Q: The target is a bacterial acyl carrier protein: MSEAAVSTLIPDIKEILAQHGRFPVENLSGADDLYNAGLTSLATVAVMLALEDKFNVEFPDTMIGRRTFRSMESIAEAITQLAA

The starting antibody Fv, numbered sequentially along each chain, is: VH: QVQLVESGGGVVRPGRSLRLSCAASGFTLSEYIMNWVRQAPGKGLEWVAYIFGTAGDTYYRDSVKGRFTISRDDSKNTLYLQMNSLRTEDTAVYYCARISFQLDPRSGLIAWMAVWGLGTTVTVSS VL: DIVMTQSPLSLSVTPGEPASISCRSSQSLLYSSGNTSLDWYLQKPGHSPQLLIYLVSNRFSGVPDRFSGSGSGTEYTLKISRVEAEDVGVYYCMQRRQPPYTFGQGTKLEIK

Backbone model:
Amino acid sequence: MSEAAVSTLIPDIKEILAQHGRFPVENLSGADDLYNAGLTSLATVAVMLALEDKFNVEFPDTMIGRRTFRSMESIAEAITQLAA
Amino acid sequence: QVQLVESGGGVVRPGRSLRLSCAASGFTLSEYIMNWVRQAPGKGLEWVAYIFGTAGDTYYRDSVKGRFTISRDDSKNTLYLQMNSLRTEDTAVYYCARISFQLDPRSGLIAWMAVWGLGTTVTVSS
Amino acid sequence: DIVMTQSPLSLSVTPGEPASISCRSSQSLLYSSGNTSLDWYLQKPGHSPQLLIYLVSNRFSGVPDRFSGSGSGTEYTLKISRVEAEDVGVYYCMQRRQPPYTFGQGTKLEIK
């Protein structure tokens, strides 16, 4: 049986950020602040929609914001909470 | 081998406190969503609370909110349930249980709750 | 809170015969996008619960193929094609659509 820890989602999240985030992501760690790295509010919406498609989850309005999208780690934790 | 072992149950009078422990082995608690589920004598299962994430975010069922605190000590890999202001209706076997995840190409991130402890019994009576 | 209602609450089955347990939710468990988080558990006498079915219809590892789950929206069914003596216990459906997670009342299965 195959199980994923929260940290195992980081590569998939990084790929989505690379595709939709419109800023360089190659050297980011899981804890790095994405908005400081160049993520814009507009790109956040595109990233959110791609995450919903990849992980088959739906972000509620209360989660859409800088707290959830601050880092790859915060994104991963939000996704696991939604899938739980 | 993945295992959960609860302890700390006992017999107490209403209004008193107990702290339940759930020792985890074979995995790191902070990487999963950890739950307490209880079962009153002769009754069904009732979810109590969970804790998740590196920050330790929590949710509680309404009937225990403000009285119970779920927490964990990552250095001991142990989950806790601090139960204050106990009532007779809190009498139950208390289980800890783990939600696990899998990323599936078709279904996305899926989850299940398959790892349960053996339970510890709490009796609240006058 | 989402209320889960099981029927029947008690079931007596001759070995080798089929059994069917229904679970109804007070509101839809469907997401607009997402998985339907409806699980089934068996609690054998004197034991902790064991997962049988997750996400409506997926058998958990080691669960015999005589167990199957189906349903959508507000109505879900667990079927046992041929009941065996080891199937005795209390069956619970559970929703994880949203906290607080909730279980049905349980269905006690006994052998005739």
């Amino acid at each position: 049986m195959s199980e994923a820890a929260v940290s195992t989602l980081i590569p998939d999240i990084k790929e989505i950020l690379a595709q939709h985030g419109r800023f360089p992501v190659e050297n980011l760690s899981g804890a790095d602040d994405l908005y400081n790295a160049g993520l814009t509010s507009l790109a956040t919406v595109a990233v959110m929609l791609a995450l919903e498609d990849k992980f088959n989850v739906e972000f509620p309005d209360t989660m859409i914001g800088r707290r959830t999208f601050r880092s790859m780690e915060s994104i991963a934790e939000a996704i696991t909470q939604l899938a739980a | 081998q993945v295992q959960l072992v609860e302890s700390g149950g006992g017999v107490v009078r209403p209004g008193r406190s107990l702290r339940l422990s759930c020792a985890a082995s074979g995995f790191t608690l902070s990487e999963y969503i950890m739950n307490w589920v209880r079962q009153a004598p002769g009754k069904g299962l009732e979810w109590v609370a969970y804790i998740f994430g590196t920050a330790g975010d929590t949710y509680y069922r309404d009937s225990v909110k403000g009285r119970f605190t779920i927490s964990r000590d990552d250095s001991k890999n142990t989950l806790y349930l601090q139960m204050n202001s106990l009532r007779t209706e809190d009498t139950a076997v208390y289980y800890c249980a783990r939600i696990s995840f899998q990323l599936d190409p078709r279904s996305g991130l899926i989850a299940w709750m398959a790892v349960w402890g053996l339970g510890t019994t709490v009796t609240v009576s006058s | 809170d989402i209320v889960m209602t099981q029927s029947p609450l008690s079931l007596s089955v001759t070995p080798g015969e089929p059994a069917s347990i229904s679970c109804r939710s007070s509101q839809s468990l469907l997401y607009s996008s997402g998985n339907t988080s409806l699980d089934w558990y068996l609690q054998k006498p004197g034991h902790s619960p064991q997962l049988l079915i997750y996400l409506v219809s997926n058998r958990f590892s080691g669960v015999p193929d005589r167990f199957s789950g189906s349903g959508s929206g507000t109505e879900y069914t667990l079927k046992i094609s041929r009941v065996e003596a080891e199937d005795v216990g209390v069956y619970y459906c559970m929703q994880r659509r949203q906290p607080p997670y909730t279980f049905g009342q349980g269905t006690k299965l006994e052998i005739k």

A: All structures and binding outcomes here come from computation, with none measured by experiment.

Q: What does light R96→S, in CDR-L3, do?

A: It ranks far worse than the start, which stays the baseline. Light R96 hydrogen-bonds to the backbone of A84, the target's last residue. Serine is probably too short to reach it, but the candidate cannot be placed reliably on the target, so its contacts are unknown.

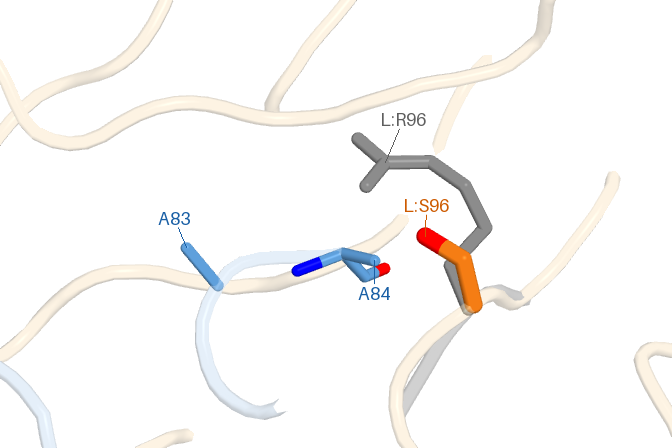
Light R96→S is overlaid on the baseline pose near target A83 and A84, with the old side chain gray, the new one orange and the target blue. Each close-up shows one of several predicted models, with close polar atoms joined by dashes; the text goes by what most predictions agree on, which may be fewer bonds.

Q: What about heavy T54→A in CDR-H2?

A: Predicted binding is about the same, and the baseline keeps threonine. Heavy T54 hydrogen-bonds to the target's helical E77 through both side chain and backbone. Alanine retains only the backbone bond, which suggests the hydroxyl adds little.

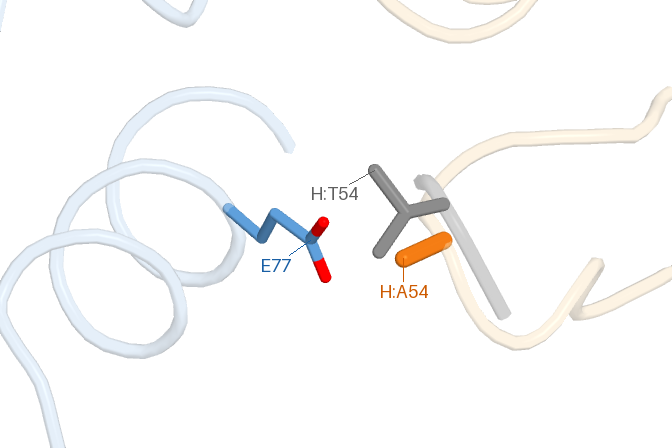
Heavy T54→A is shown beside target E77.

Q: And next door, heavy G53→K?

A: This is expected to hurt, so glycine stays. Glycine only grazes target E77, whereas lysine packs against it, and light Y54 gains contact with target M1. However, heavy T54 loses its backbone bond to E77. Despite the complementary charge, a side chain here may disturb the loop's shape.

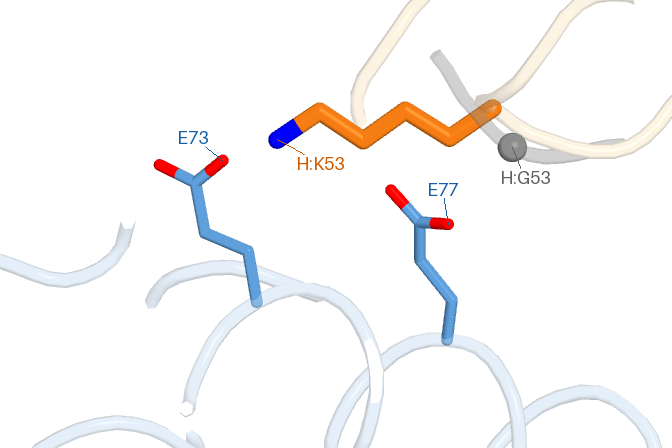
Heavy G53→K is shown with target E73 and E77.

Q: How does light S61→R in CDR-L2 fare?

A: The predicted effect is strongly negative, and the substitution is dropped. The serine has no consistent contact with the target, and the arginine candidate yields no trustworthy bound arrangement. The contacts do not explain this result.

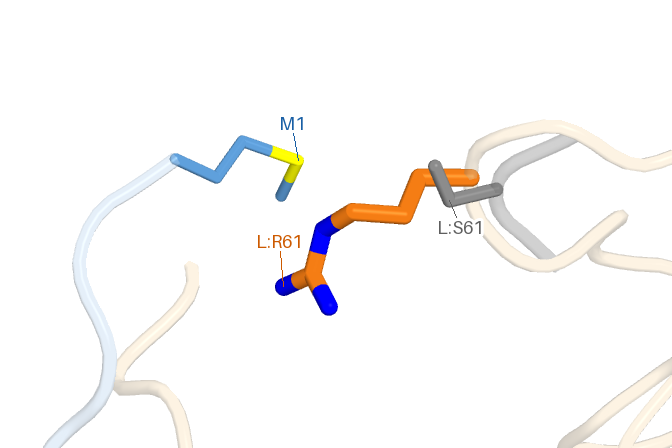
Light S61→R is shown with target M1.

Q: What happens with light S33→N in CDR-L1?

A: It ranks better and becomes the baseline. Serine merely brushes the target loop at N56, V57 and E58. Asparagine packs against N56 and forms hydrogen bonds involving both its own backbone and that of N56. The longer polar side chain seems to suit this loop's available bonding groups.

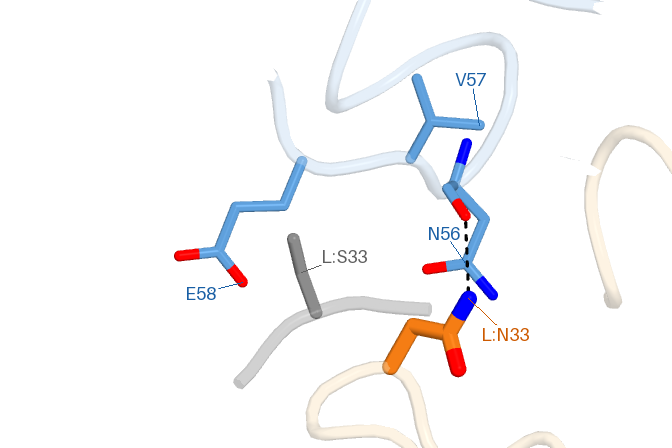
Light S33→N is shown beside target N56, V57 and E58.

Q: And heavy Y50→S in CDR-H2?

A: Predicted binding is weaker, so tyrosine remains. Its faint contact with target Q81 disappears with serine, although heavy A55 gains a backbone hydrogen bond to target E77. So small a lost contact hardly explains the result; the ring may also support neighboring binder residues.

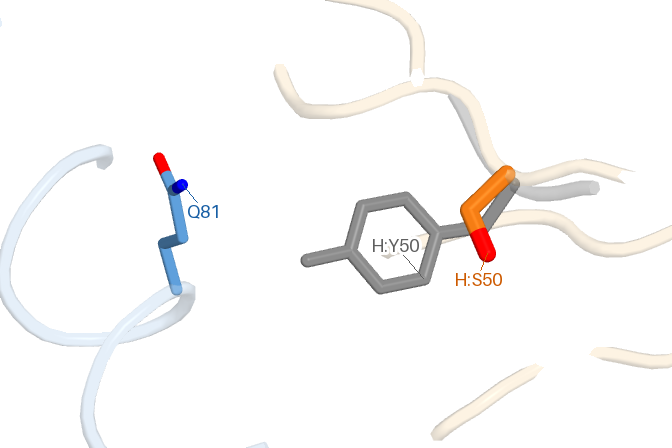
Heavy Y50→S is shown near target Q81.

Q: What does light S37→R in CDR-L1 do?

A: It is expected to help, and it joins light N33 in the baseline. Serine makes no lasting target contact, while arginine hydrogen-bonds to the backbone of target L82 and rests against A83. Its length and charge plausibly suit the exposed carbonyls at this helix end. Light S32 also gains packing with target E58, while heavy F101 loses it with target A84.

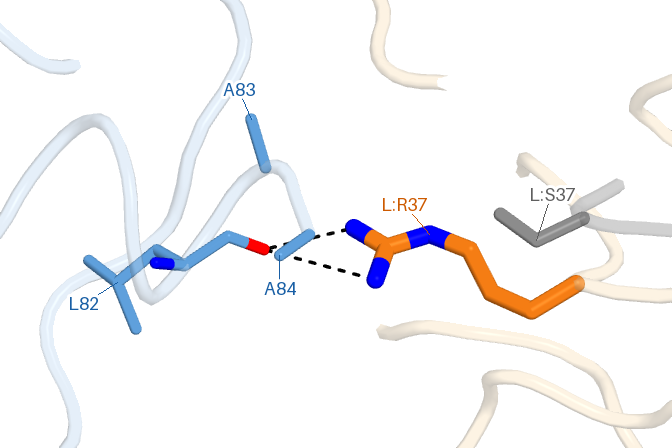
Light S37→R is shown with target L82, A83 and A84.

Q: How does light N33→G compare?

A: It is computed to be favorable, so the baseline now carries light G33 and R37. Asparagine's packing and its bond to the backbone of target N56 give way to a bond from glycine's own backbone to N56. Heavy I33 and Y50 engage target Q81, and light Y31 packs against target V57, though light S32 loses its bond to target E58. Glycine's flexibility may let the surrounding loops settle more closely.

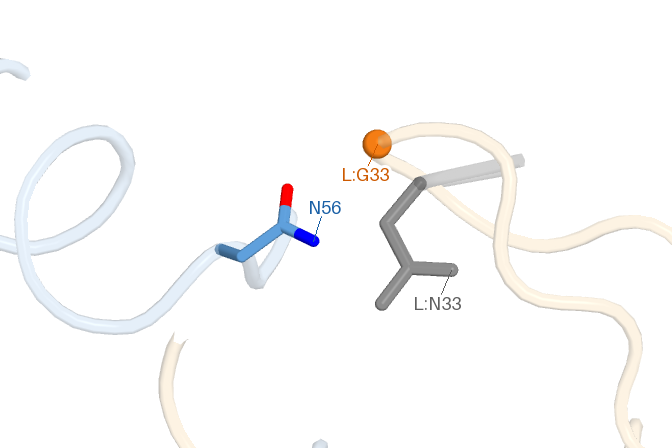
Light N33→G is shown beside target N56.

Q: Turning to CDR-H3, what about heavy L103→P?

A: It ranks worse and is set aside. Leucine packs against target F55 and shares a backbone hydrogen bond with target S2. Proline, which has no amide hydrogen to donate, makes neither contact and sits against target A4. Heavy F101 loses packing with A4, heavy Q102 loses target M1, and light G33 loses its bond to target N56. A new bond from light R96 to the target's A83 backbone apparently cannot compensate.

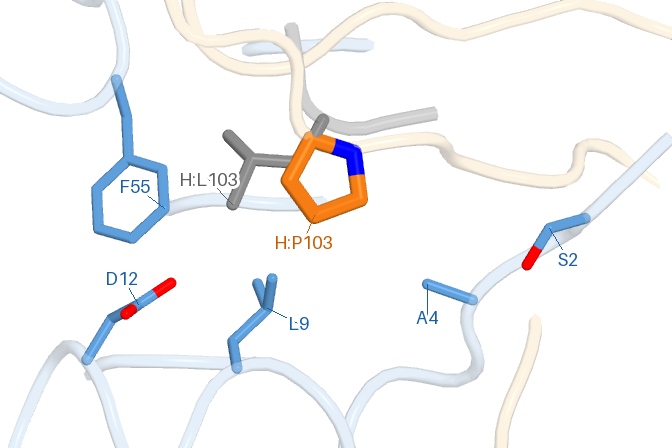
Heavy L103→P is shown with target S2, A4, L9, D12 and F55.

Q: And heavy L103→F?

A: The predicted effect is neutral, so leucine stays. Phenylalanine preserves the backbone bond to target S2 and the packing with F55, and also reaches K54. Heavy Q102 gains contacts with target E3. Either large hydrophobic side chain appears to serve, with no evident benefit from the extra contacts.

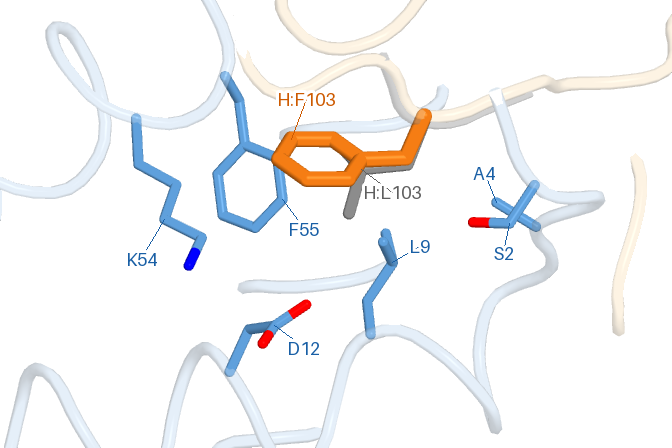
Heavy L103→F is shown among target residues including S2, K54 and F55.

Q: What comes of heavy E31→S in CDR-H1?

A: It is computed to be unfavorable, and glutamate is retained. Heavy E31 packs against target A5 and S7 and hydrogen-bonds to the V6 and S7 backbones and the S7 side chain. Serine only skims A5 and V6, and heavy I33 loses target Q81. Glutamate probably caps the start of this target helix, where free backbone amides welcome a negative charge.

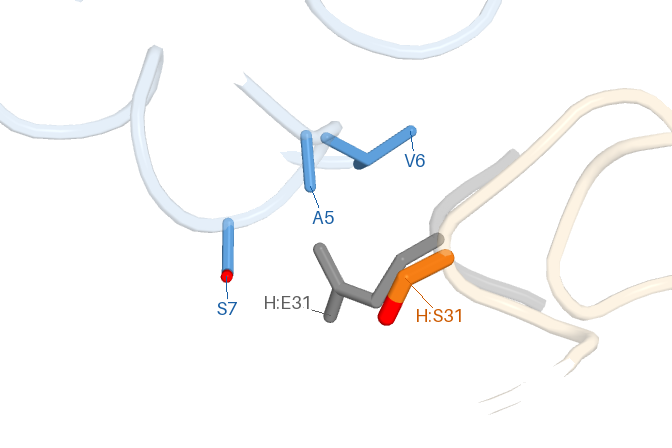
Heavy E31→S is shown beside target A5, V6 and S7.

Q: How about heavy R98→K in CDR-H3?

A: It ranks about level with the baseline and is not adopted. Arginine has only marginal contact with target E3 in this baseline. Lysine forms a salt bridge with E3, and heavy Y32 packs there too, but light G33 loses its bond to target N56. The gains and the loss may cancel.

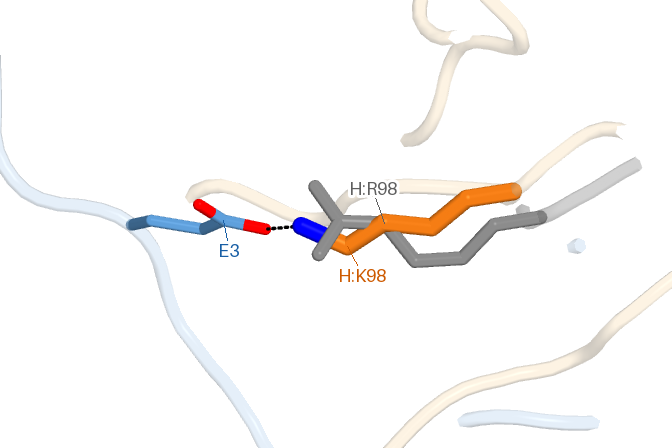
Heavy R98→K is shown near target E3.

Q: What does light Y31→K in CDR-L1 change?

A: Predicted binding is essentially unchanged, and tyrosine stays. It lies against target V57 and bonds to the E58 backbone, whereas lysine just brushes target L82. Light S32 regains its bond to E58, while light Y101 loses its bond to target A84. The recovered bond may partly cover for the missing ring.

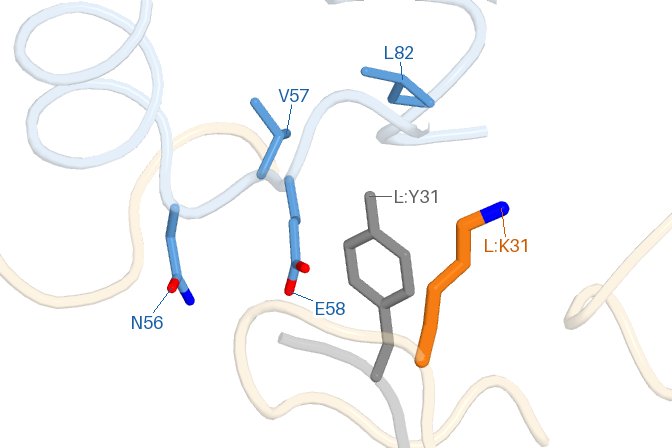
Light Y31→K is shown with target N56, V57, E58 and L82.

Q: And heavy G108→F in CDR-H3?

A: It is expected to hurt badly, so the baseline holds. Glycine lightly touches target K54, F55 and N56. Phenylalanine packs against N56, but heavy S107 trades its backbone bond to N56 for contacts with K54, and heavy L109 loses both its backbone bond and its packing with F55. The ring probably pushes the two backbones out of alignment.

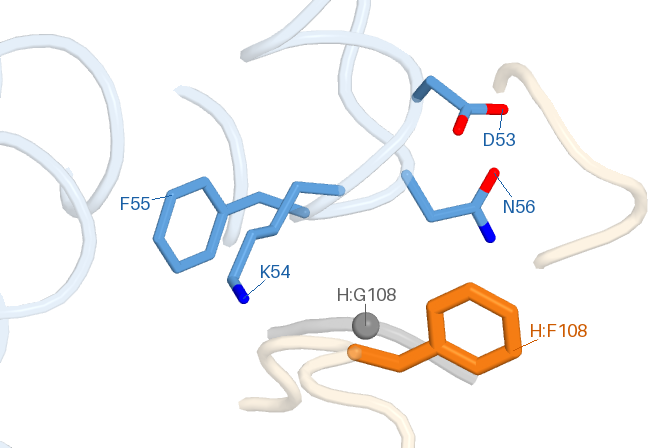
Heavy G108→F is shown beside target D53, K54, F55 and N56.

Q: What about heavy G108→N?

A: This also ranks far worse, and glycine stays. Asparagine hydrogen-bonds to target N56, yet heavy S107 and L109 lose the same contacts with target N56 and F55. Since polar and aromatic replacements behave alike, the position likely needs glycine's small size or unusual backbone angles.

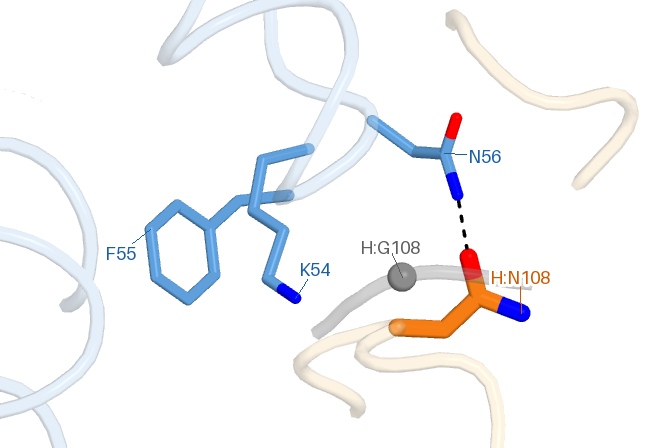
Heavy G108→N is shown with target K54, F55 and N56.

Q: How does heavy L103→G fare?

A: Predicted binding is much weaker, so leucine is kept. No dependable complex emerges to compare with leucine's contacts at target S2 and F55. Glycine removes the hydrophobic side chain and may loosen the loop. Together with proline and phenylalanine, it suggests that this position needs hydrophobic bulk able to reach F55.

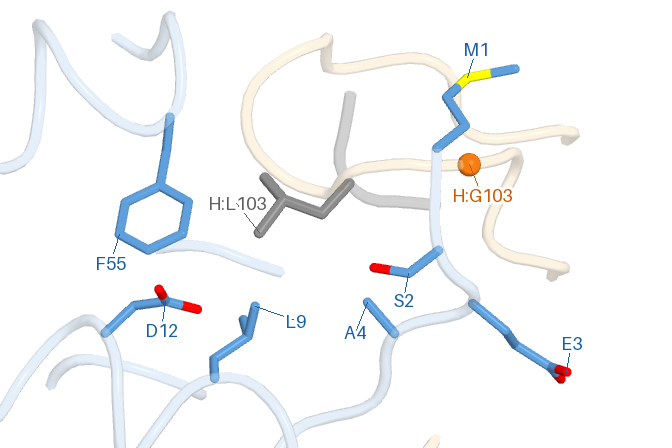
Heavy L103→G is overlaid on the baseline pose among target residues including S2, A4 and F55.

Q: What happens with light R37→S?

A: The predicted effect is large and negative, so arginine remains. In this baseline it bonds to the backbones of target L82 and A83 and packs against A83, while serine scarcely reaches A83 and A84. Heavy I33 and Y50 also lose target Q81, and light Y31 loses target V57. Those contacts appear when light G33 is introduced, so they may depend on both substitutions.

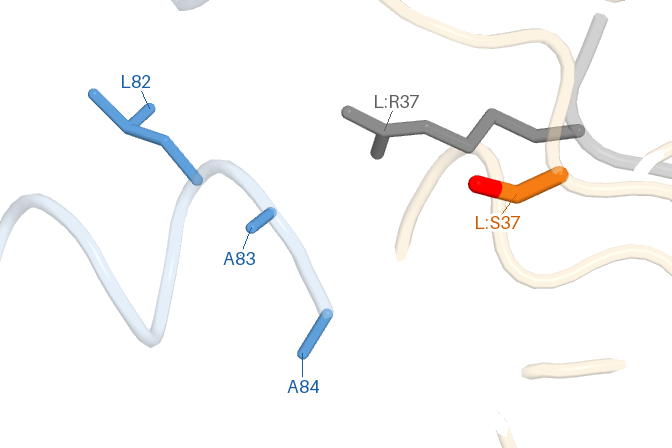
Light R37→S is shown beside target L82, A83 and A84.

Q: And heavy F101→L in CDR-H3?

A: It is computed to be highly unfavorable and is not kept. Leucine preserves the backbone bond to target A4 and packing with A4 and T80, but loses A83. Heavy E31 also loses its backbone pairing with target V6, while heavy I33 and L109 lose packing with target Q81 and T80, respectively. The broader ring seems to brace the binder across both ends of the target chain.

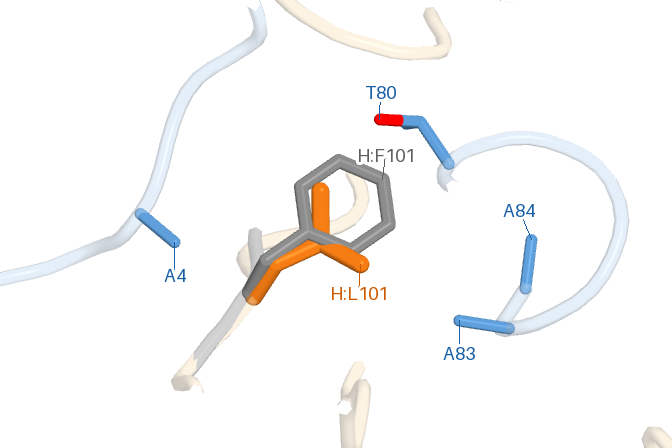
Heavy F101→L is shown with target A4, T80, A83 and A84.

Q: Which design ranks best overall?

A: The baseline with light S33→G and light S37→R, which ranks far better than the start and has a confidently predicted interface. Its sequence is: VH: QVQLVESGGGVVRPGRSLRLSCAASGFTLSEYIMNWVRQAPGKGLEWVAYIFGTAGDTYYRDSVKGRFTISRDDSKNTLYLQMNSLRTEDTAVYYCARISFQLDPRSGLIAWMAVWGLGTTVTVSS VL: DIVMTQSPLSLSVTPGEPASISCRSSQSLLYSGGNTRLDWYLQKPGHSPQLLIYLVSNRFSGVPDRFSGSGSGTEYTLKISRVEAEDVGVYYCMQRRQPPYTFGQGTKLEIK

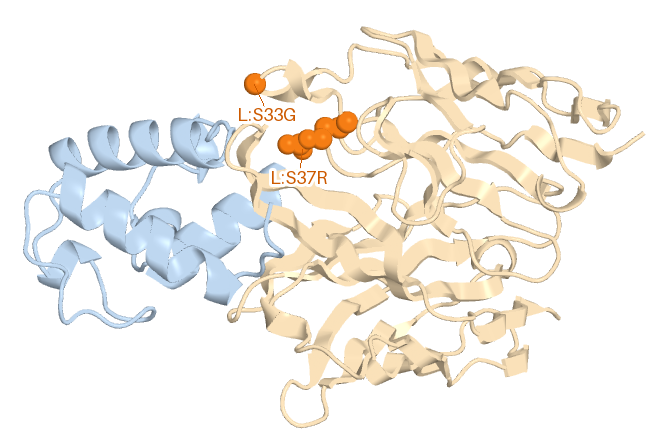
The final complex is shown with the target pale blue, the binder pale orange and the side chains that differ from the start as orange spheres.

Q: What does this target want from a binder?

A: The predictions favor a hydrophobic CDR-H3 against target A4, F55, T80 and A83, with phenylalanine at heavy 101 and leucine or phenylalanine at heavy 103. Heavy L109 packs broadly there too, though no candidate varies it. Around this core, they favor long polar side chains that reach the target backbone: light R37 and R96 at its C-terminus, and heavy E31 at the helix beginning with target V6. Glycine ranks best among the residues tried at light 33, heavy 53 and heavy 108, while heavy T54→A, heavy R98→K and light Y31→K are tolerated.

They disfavor shrinking the anchoring side chains or heavy Y50, placing proline at heavy 103 or arginine at light 61, and adding bulk that gains a contact at the expense of neighboring backbone hydrogen bonds.